The target was a DUF72 domain-containing protein from an unclassified Caedibacter.

Target sequence: MTNNVYIGCSGWSYQEWKGKFYPLNLSSNHYFDFYTSQFNTIEVNSTFYHYPSLKTVKNWYQKAPSNLKFTFKANQMITHTLKFYEAQEWVKRTYELSTILKEKMGCFLFQLPPSFTFTSQNLEHILTHLNPFFKNVIEFRHPSWWDPEVFKACKLANITICNTIGMRMPEIIIPHQTDLYVRFHGNSTYEANYDDAALLEWSQRIKELNAKEIWIYFNNTRLGHAPYNALNLRRHLNSF

Starting minibinder sequence: MTFEEFVEELERAESPEEIAKALVKFGPKSEGEDALEVVLNQIAEDEELAEKIIKELKKYDDPNAKLAIAILERILE

This is the structural model for those sequences.
């Protein structure tokens, strides 16, 4: 179970977590060490804004415990500017992060904007850009993508569709996927707190899926809820 | 500039300079300041990027730049 279950947060560098998840006097240069002592995965979101330098990624690799997995959010150029039209060079550059992170490489998350709706052409552009060797995850932000044609095509291409909880997306578990990827967004201000009953229910639904790998990230990062929600879900999953 | 316009500008930014320019254009509102802080926390995952953005922001004599610098420096404390 623990070898195939990865639960954490969307980022770690939250000053608001001081006096909550982080000790009150913890300096920011110790946030990463503290976070990685508590979690086995991290969803890096700064990469959306800027590709990290080689120095930065090497530092992450060196500081991370041997069991940590890094999931990287793809740069906005791929998903928001180009929307998978002639984005091959950017996708290739994204995959090169795996050469540095090696055994610590998790998933590549490609989150698309709400304006990007399902068409056969848009789906084809996604499918032709992604190399099935890597752990690719797509997060759609328009309800039109919740369609059996999309589910079938992504499964055939070895692409995991993210279960987006919040952001006005359907909160069903997408069927027939080998791996499970879930992002808990809370509400539009990232403030929602998932209570114990909700997380227990989620843990039961997750266990019944028998997914090969499970990747869960709490993006409700305001007010310090995300890391506590992640720990509570992990506790429920481990109690089975 | 509305928060939605800010998000759109930020999503098109290709460099620390363009990110700084978007931050200068965005004026704080109560809920907008909270969302701004989330974005700046995400940026701060990459200390090298955050330092470059602070350097670019310092080129502006502007209250929005000073606010963004203050938030980033607090996060990096």
């Amino acid at each position: 179970m623990t070898n195939n279950v990865y639960i954490g947060c969307s980022g770690w560098s939250y000053q608001e977590w001081k006096g909550k998840f982080y000790p009150l006097n913890l300096s920011s240069n110790h946030y990463f060490d503290f976070y990685t002592s508590q979690f086995n995965t991290i969803e890096v979101n700064s990469t959306f804004y800027h590709y990290p330098s080689l120095k930065t990624v090497k530092n992450w690799y060196q500081k991370a415990p041997s069991n940590l997995k890094f999931t990287f959010k793809a740069n906005q150029m791929i998903t928001h500017t180009l929307k998978f039209y002639e984005a091959q060079e950017w996708v290739k550059r994204t995959y090169e992060l795996s050469t540095i992170l090696k055994e610590k490489m998790g998933c590549f998350l490609f989150q698309l904007p709400p304006s990007f709706t399902f068409t056969s052409q848009n789906l084809e552009h996604i499918l032709t850009h992604l190399n099935p060797f890597f752990k690719n995850v797509i997060e759609f932000r328009h309800p039109s993508w919740w369609d059996p044609e999309v589910f079938k095509a992504c499964k055939l291409a070895n692409i995991t569709i993210c279960n987006t909880i919040g952001m006005r997306m359907p909160e069903i578990i997408i069927p027939h996927q080998t791996d499970l990827y879930v992002r808990f967004h809370g509400n539009s201000t990232y403030e929602a707190n998932y209570d114990d009953a909700a997380l227990l229910e989620w843990s039961q639904r997750i266990k019944e899926l028998n997914a090969k790998e499970i990747w869960i990230y709490f993006n409700n990062t305001r007010l310090g809820h995300a890391p506590y929600n992640a720990l509570n879900l992990r506790r429920h999953l481990n109690s089975f | 500039m509305t928060f939605e316009e800010f998000v759109e500008e930020l999503e098109r930014a290709e460099s620390p300079e363009e990110i700084a320019k978007a931050l200068v254009k965005f004026g704080p509102k109560s809920e907008g300041e909270d969302a701004l802080e989330v974005v700046l926390n995400q940026i701060a995952e990459d200390e090298e990027l955050a330092e470059k953005i602070i350097k670019e922001l310092k080129k502006y004599d502007d209250p929005n730049a000073k606010l963004a610098i203050a938030i980033l420096e607090r996060i990096l404390e």

Every structure and binding outcome here was computed, and none was measured.

The first design combined E11D, A44L and E48S, and was predicted to bind far worse than the start. The binder's Glu11 had rested against the target's Phe48 and His80, Glu48 had hydrogen-bonded to target Ser53 and Thr56, and Ala44 had grazed target Ser13. Shorter side chains may have fallen short of their partners, or leucine may have lacked room, but no reliable pose emerged to settle the matter.

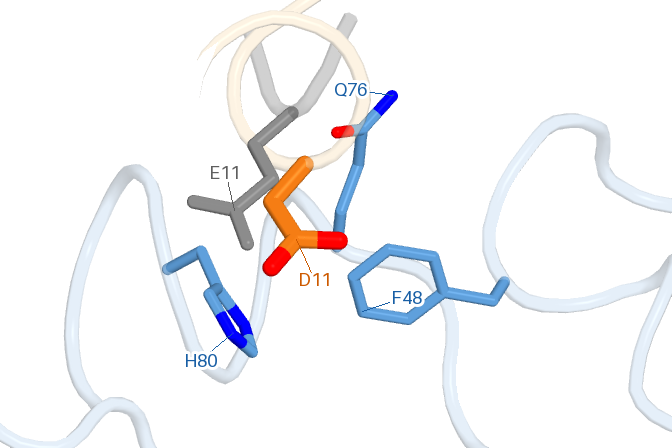
E11D is shown near target Phe48, Gln76 and His80, with the old side chain gray, the new one orange and target residues blue. These views use one predicted model apiece and draw its polar contacts as dashes; the text counts only contacts that most of the models share.

E45V, in the binder's third helix, was expected to hurt. Glu45 had hydrogen-bonded to the backbone of target Asn45 and Ser46 and to the Ser46 side chain, while packing against both residues, Trp12 and Val44. Valine kept only the Trp12 contact. Backbone amides and hydroxyls make good partners for a carboxylate, so the site probably needed the polar tip that valine lacks.

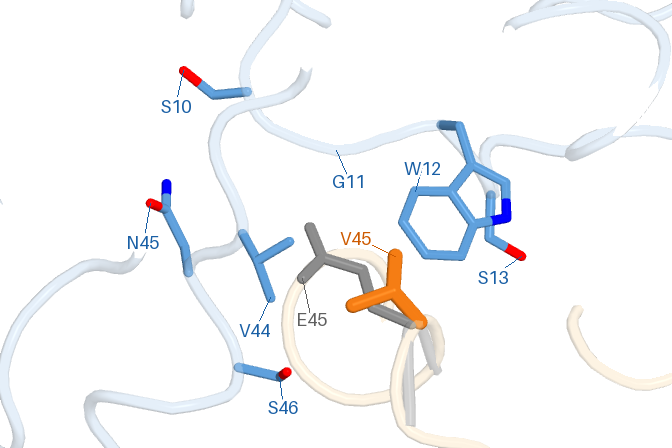
E45V is shown near target Trp12, Val44, Asn45 and Ser46.

Q42M, in the same helix, was predicted to diminish binding sharply. The binder's Gln42 had lain against target Asn45 and Tyr49, hydrogen-bonding to the tyrosine. Methionine has similar reach but no amide, and may have given up that bond without adequate compensation, although its placement was too uncertain to tell.

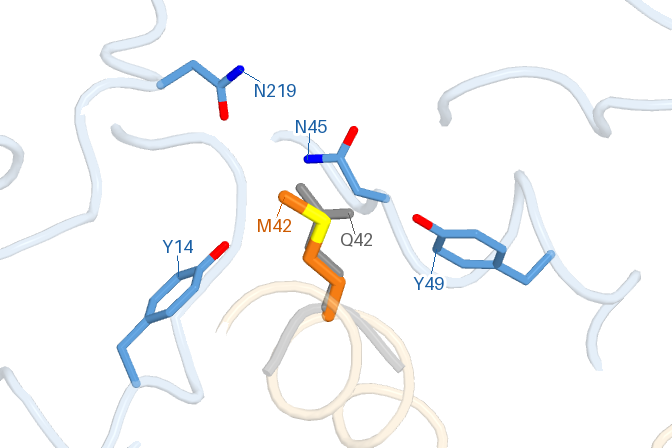
Q42M is shown near target Tyr14, Asn45 and Tyr49.

Together, E45R, D46Y and L49Y were predicted to be very harmful, and yielded no dependable pose. Arginine put a long, positive side chain where the binder's Glu45 had accepted hydrogen bonds. Tyrosines added bulk at Asp46, a loop residue that had skimmed the target, and at Leu49, which had touched target His50. The charge reversal was a plausible culprit, but was not tested alone.

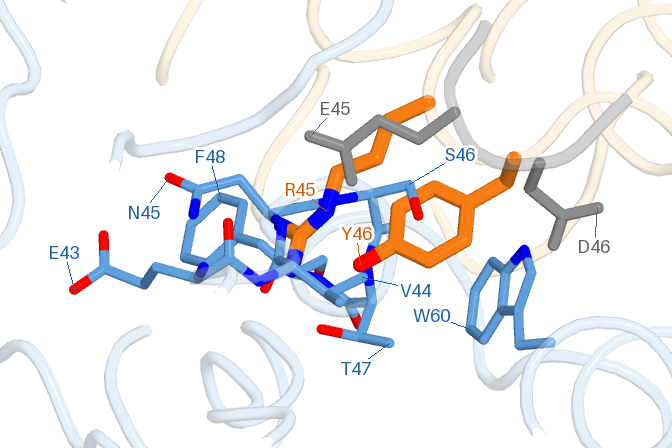
E45R and D46Y are shown near target Asn45, Ser46 and Trp60, with the variant laid onto the earlier design's pose.

The next design carried I43D, L76M and E77Q, and was also expected to bind much worse. The binder's Ile43 had packed against target Tyr49, while Leu76 and Glu77 had bonded to target Ser28 through their backbones. Such bonds can often survive a side-chain swap, making the charge introduced at hydrophobic position 43 the likelier problem. Without a trustworthy pose, this remained an inference.

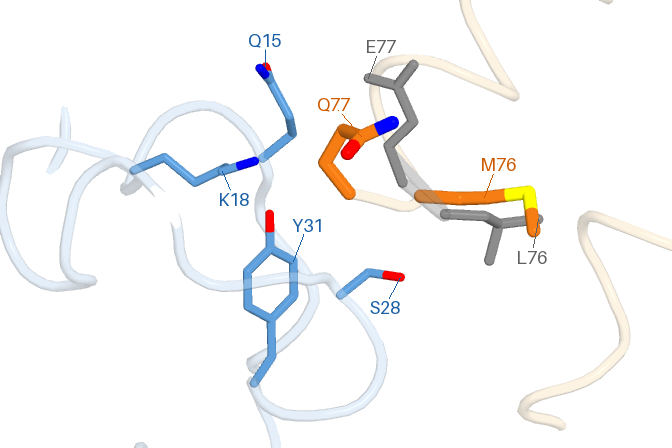
E77Q and L76M are shown near target Gln15, Lys18, Ser28 and Tyr31, with the variant laid onto the earlier design's pose.

V7E, in the binder's first helix, was predicted to be helpful, and this design replaced the start as the running best. Neither valine nor glutamate touched the target consistently, so the contacts did not explain the gain.

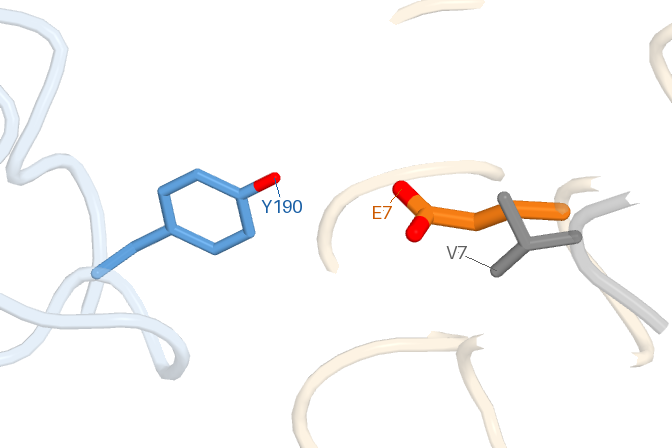
V7E is shown near target Tyr190.

Adding V38Q, Q42I and L49F was predicted to boost binding, and all three were carried forward. The binder's Ile42 gave up glutamine's hydrogen bond but packed against target Asn45, Ser46 and Tyr49. Phe49, in the fourth helix, reached target Tyr49 as well as His50. Gln38 kept valine's contact with target Arg222 but lost Tyr190. Fuller nonpolar packing around the target's Tyr49 could explain the gain, though no substitution could be credited individually.

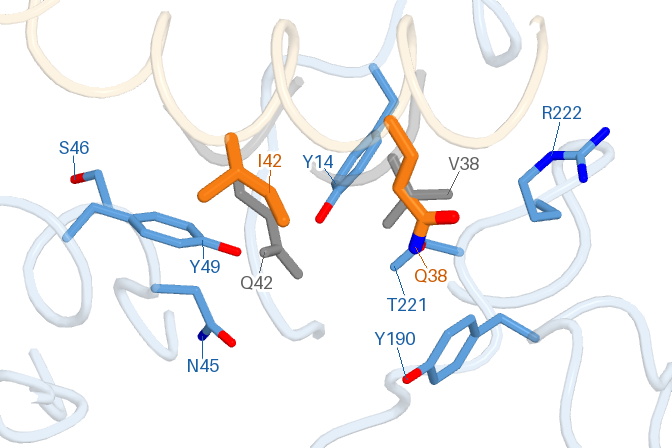
Q42I and V38Q are shown near target Asn45, Ser46, Tyr49, Tyr190 and Arg222.

N41D, E45T and E77T were expected to hurt badly in combination. The binder's Asp41 traded a hydrogen bond with target Ser13 for one to the Gln15 backbone, and Thr77 lost the backbone bond to target Ser28. Thr45 still touched target Trp12 and Ser46 but made none of glutamate's hydrogen bonds. That loss echoed the valine result, and new bonds from binder Gln38 to target Glu16 and Thr221 apparently did not make up for it.

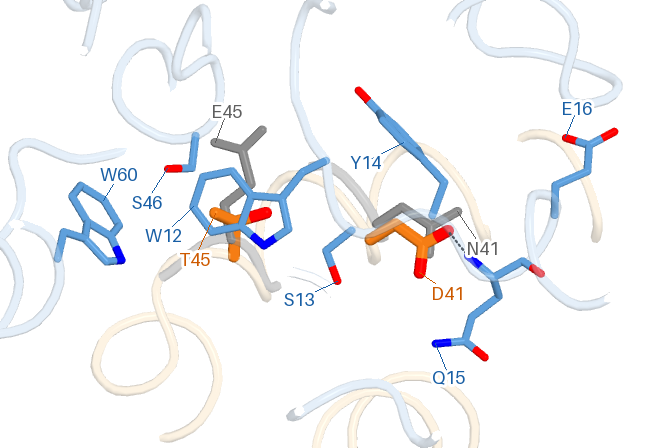
E45T and N41D are shown near target Trp12, Ser13, Gln15 and Ser46.

D34Y, in the third helix, was predicted to be harmless but no real improvement, and was not kept. The binder's Asp34 had formed a salt bridge with target Arg222 while sitting near the like charge of target Glu16. Tyrosine still packed against the arginine, and removing an attraction and a repulsion together may have roughly balanced out.

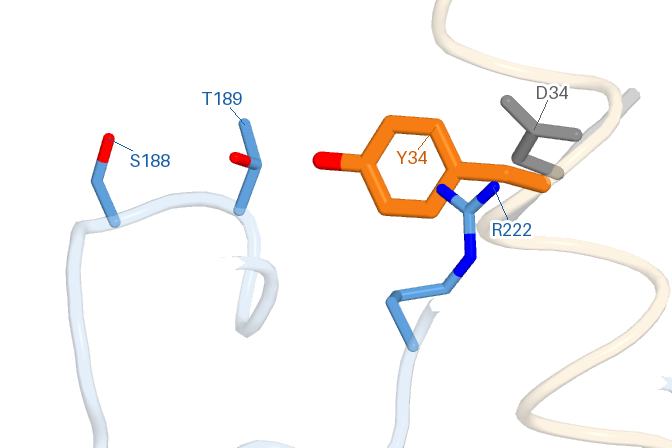
D34Y is shown near target Ser188, Thr189 and Arg222.

With I42L, the binder was predicted to bind far worse. Leucine kept isoleucine's contacts with target Asn45 and Tyr49 but lost Ser46. Nearby, binder Asn41 lost its bond to target Ser13, and Glu45 lost contact with target Val44. Since the two side chains are isomers, shape probably mattered, with isoleucine's branch near the backbone seating the helix better.

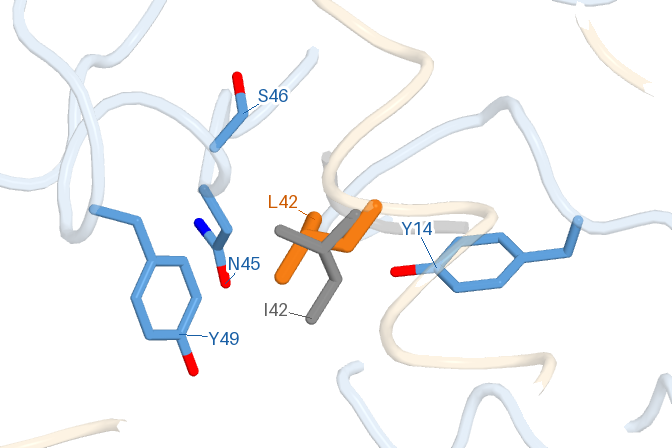
I42L is shown near target Tyr14, Asn45, Ser46 and Tyr49.

A design with D34S, Q38F and N41S was predicted to bind better, and became the running best. The binder's Phe38 lay against target Tyr14, Tyr190 and Arg222, all good partners for an aromatic ring, whereas glutamine had reached only the arginine. Ser34 hydrogen-bonded to Arg222 without placing a negative charge near target Glu16. Ser41 kept the backbone bond to target Ser13 and added a bond to the Gln15 backbone. Binder Phe3 and Glu7 also engaged target Tyr190, the glutamate through a hydrogen bond. The credit belonged to the set.

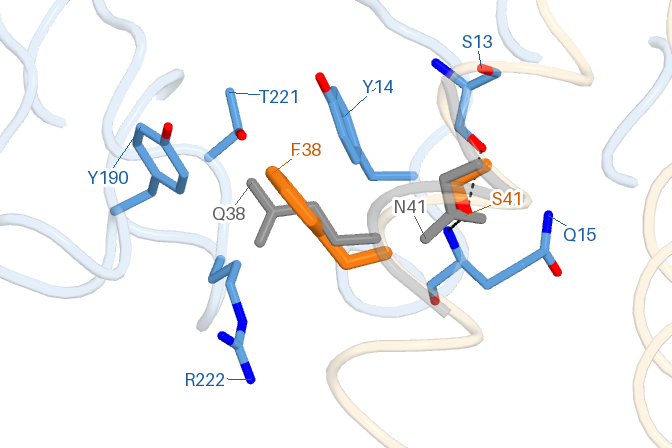
N41S and Q38F are shown near target Ser13, Tyr14, Gln15, Tyr190 and Arg222.

A35G, F38Q and V39Y were predicted to diminish binding. The binder's Gln38 touched target Tyr14 and Arg222 but not Tyr190, which binder Phe3 also lost. Tyr39 gained a contact with target Tyr49, while Gly35, like alanine, only brushed Arg222. Weaker packing on Tyr190, perhaps with a helix loosened by glycine, may have outweighed the new contact.

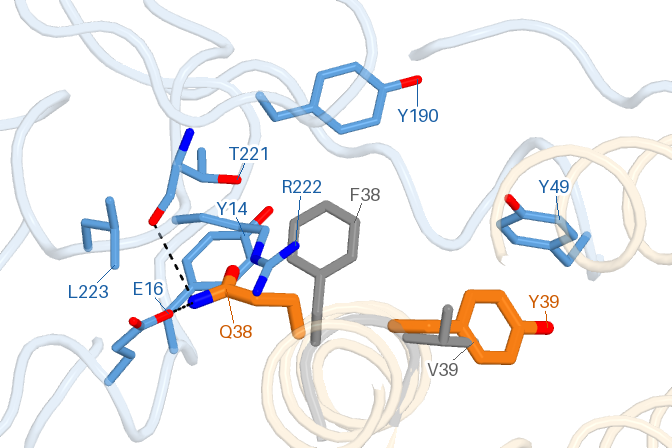
F38Q and V39Y are shown near target Tyr14, Tyr49, Tyr190 and Arg222.

On its own, E48K was predicted to be harmful. The binder's Glu48, in the fourth helix, had hydrogen-bonded to target Ser53 and Thr56. Lysine lost both bonds and brought a positive charge close to target Lys55, suggesting that this patch preferred an acidic partner.

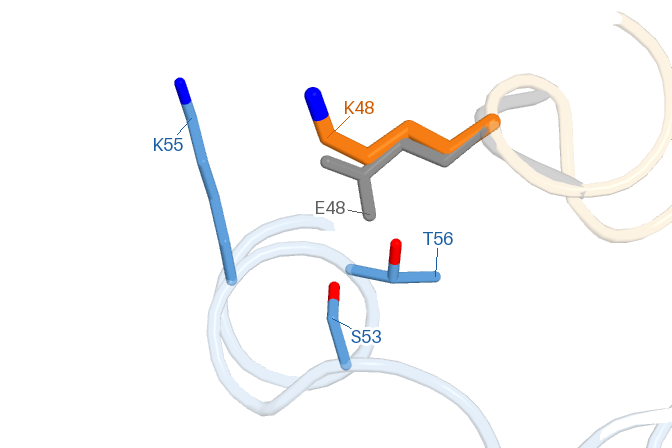
E48K is shown near target Ser53, Lys55 and Thr56.

Combining F3Y, E7A and F49A was expected to hurt considerably. The binder's Phe3 had packed against target Thr189 and Tyr190, and Glu7 had bonded to Tyr190, but neither replacement held a steady contact. Ala49 kept target His50 and lost Tyr49. Binder Leu10 and Ile43 picked up contacts with that tyrosine, yet weakening two aromatic patches at once probably cost more.

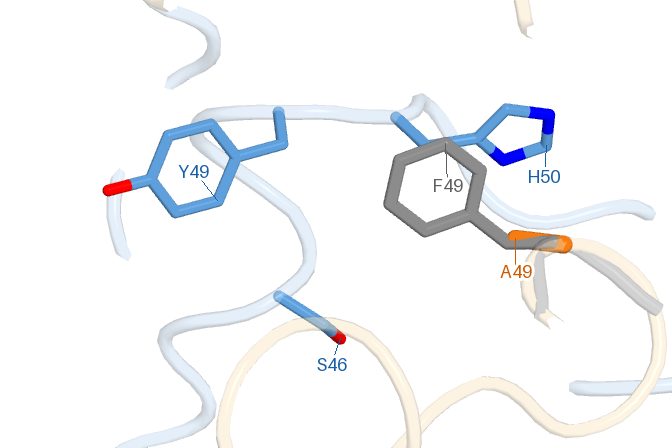
F49A is shown near target Ser46, Tyr49 and His50.

L10P, F38Q and F49I gave a design predicted to bind much worse, with no convincing pose. It removed the binder's rings facing target Tyr190 and Tyr49. It also replaced Leu10, which had hardly touched the target, with a proline that could disrupt the first helix. Damage to the fold and damage to the interface could not be separated.

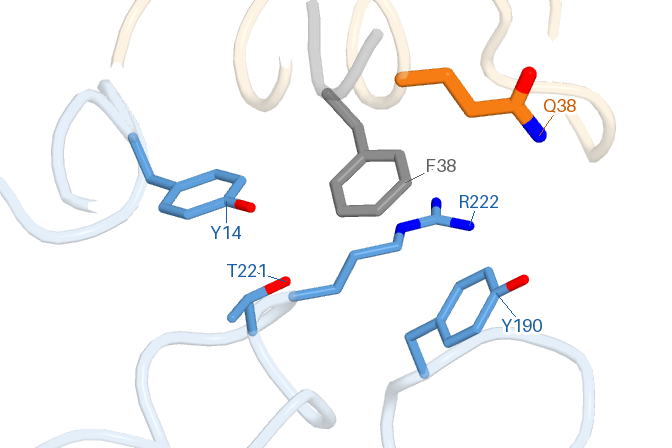
F38Q is shown near target Tyr14, Tyr190 and Arg222, with the variant laid onto the earlier design's pose.

I42M, E48K and E77R were predicted to bind worse as a group. The binder's Met42 retained isoleucine's contacts with target Tyr14, Asn45, Ser46 and Tyr49, and Arg77 stayed as peripheral as glutamate had been. Lys48 again lost the bonds to target Ser53 and Thr56, and binder Ser34 lost its bond to target Arg222. E48K had been predicted to hurt alone, so it could have accounted for the decline.

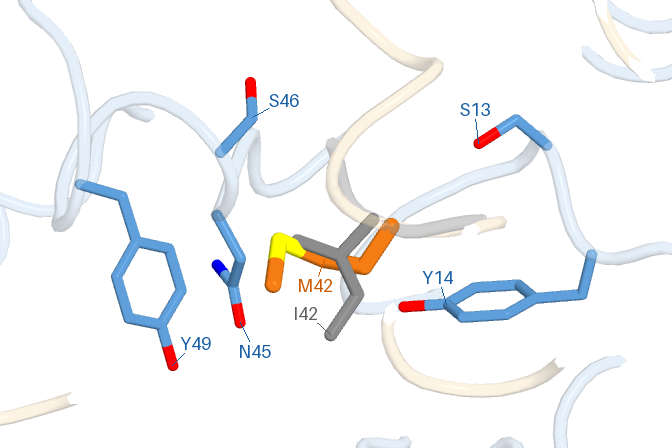
I42M is shown near target Tyr14, Asn45, Ser46 and Tyr49.

The best design overall was therefore the one completed by D34S, Q38F and N41S. Relative to the start it carried V7E, D34S, V38F, N41S, Q42I and L49F, and it was predicted to bind far better, with a confidently modelled interface.

Final sequence: MTFEEFEEELERAESPEEIAKALVKFGPKSEGESALEFVLSIIAEDEEFAEKIIKELKKYDDPNAKLAIAILERILE

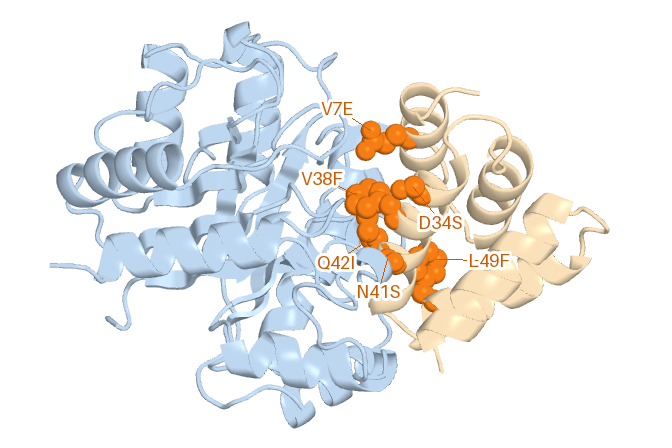
The final complex is shown with the target pale blue, the binder pale orange and the side chains that differ from the start as orange spheres.

For this target, the predictions favored a binder whose third helix combined polar anchoring with closely fitted packing. Position 45 was best left as glutamate, bonding to target Asn45 and Ser46, and position 42 did best as isoleucine beside target Tyr49. In the fourth helix, glutamate at 48 suited target Ser53 and Thr56.

With evidence only from grouped substitutions, the predictions also favored phenylalanine at binder position 38 against target Tyr14, Tyr190 and Arg222, phenylalanine at 49 against target Tyr49 and His50, and small polar serines at 34 and 41. Binder Phe3 and Glu7 completed the cover of target Tyr190, with V7E predicted to help even before that contact appeared.

The predictions argued against losing the carboxylate at binder position 45, placing a positive charge at 48, or treating leucine and methionine as interchangeable with isoleucine at 42. More tentatively, they disfavored removing the aromatic rings or putting proline or glycine into the helices.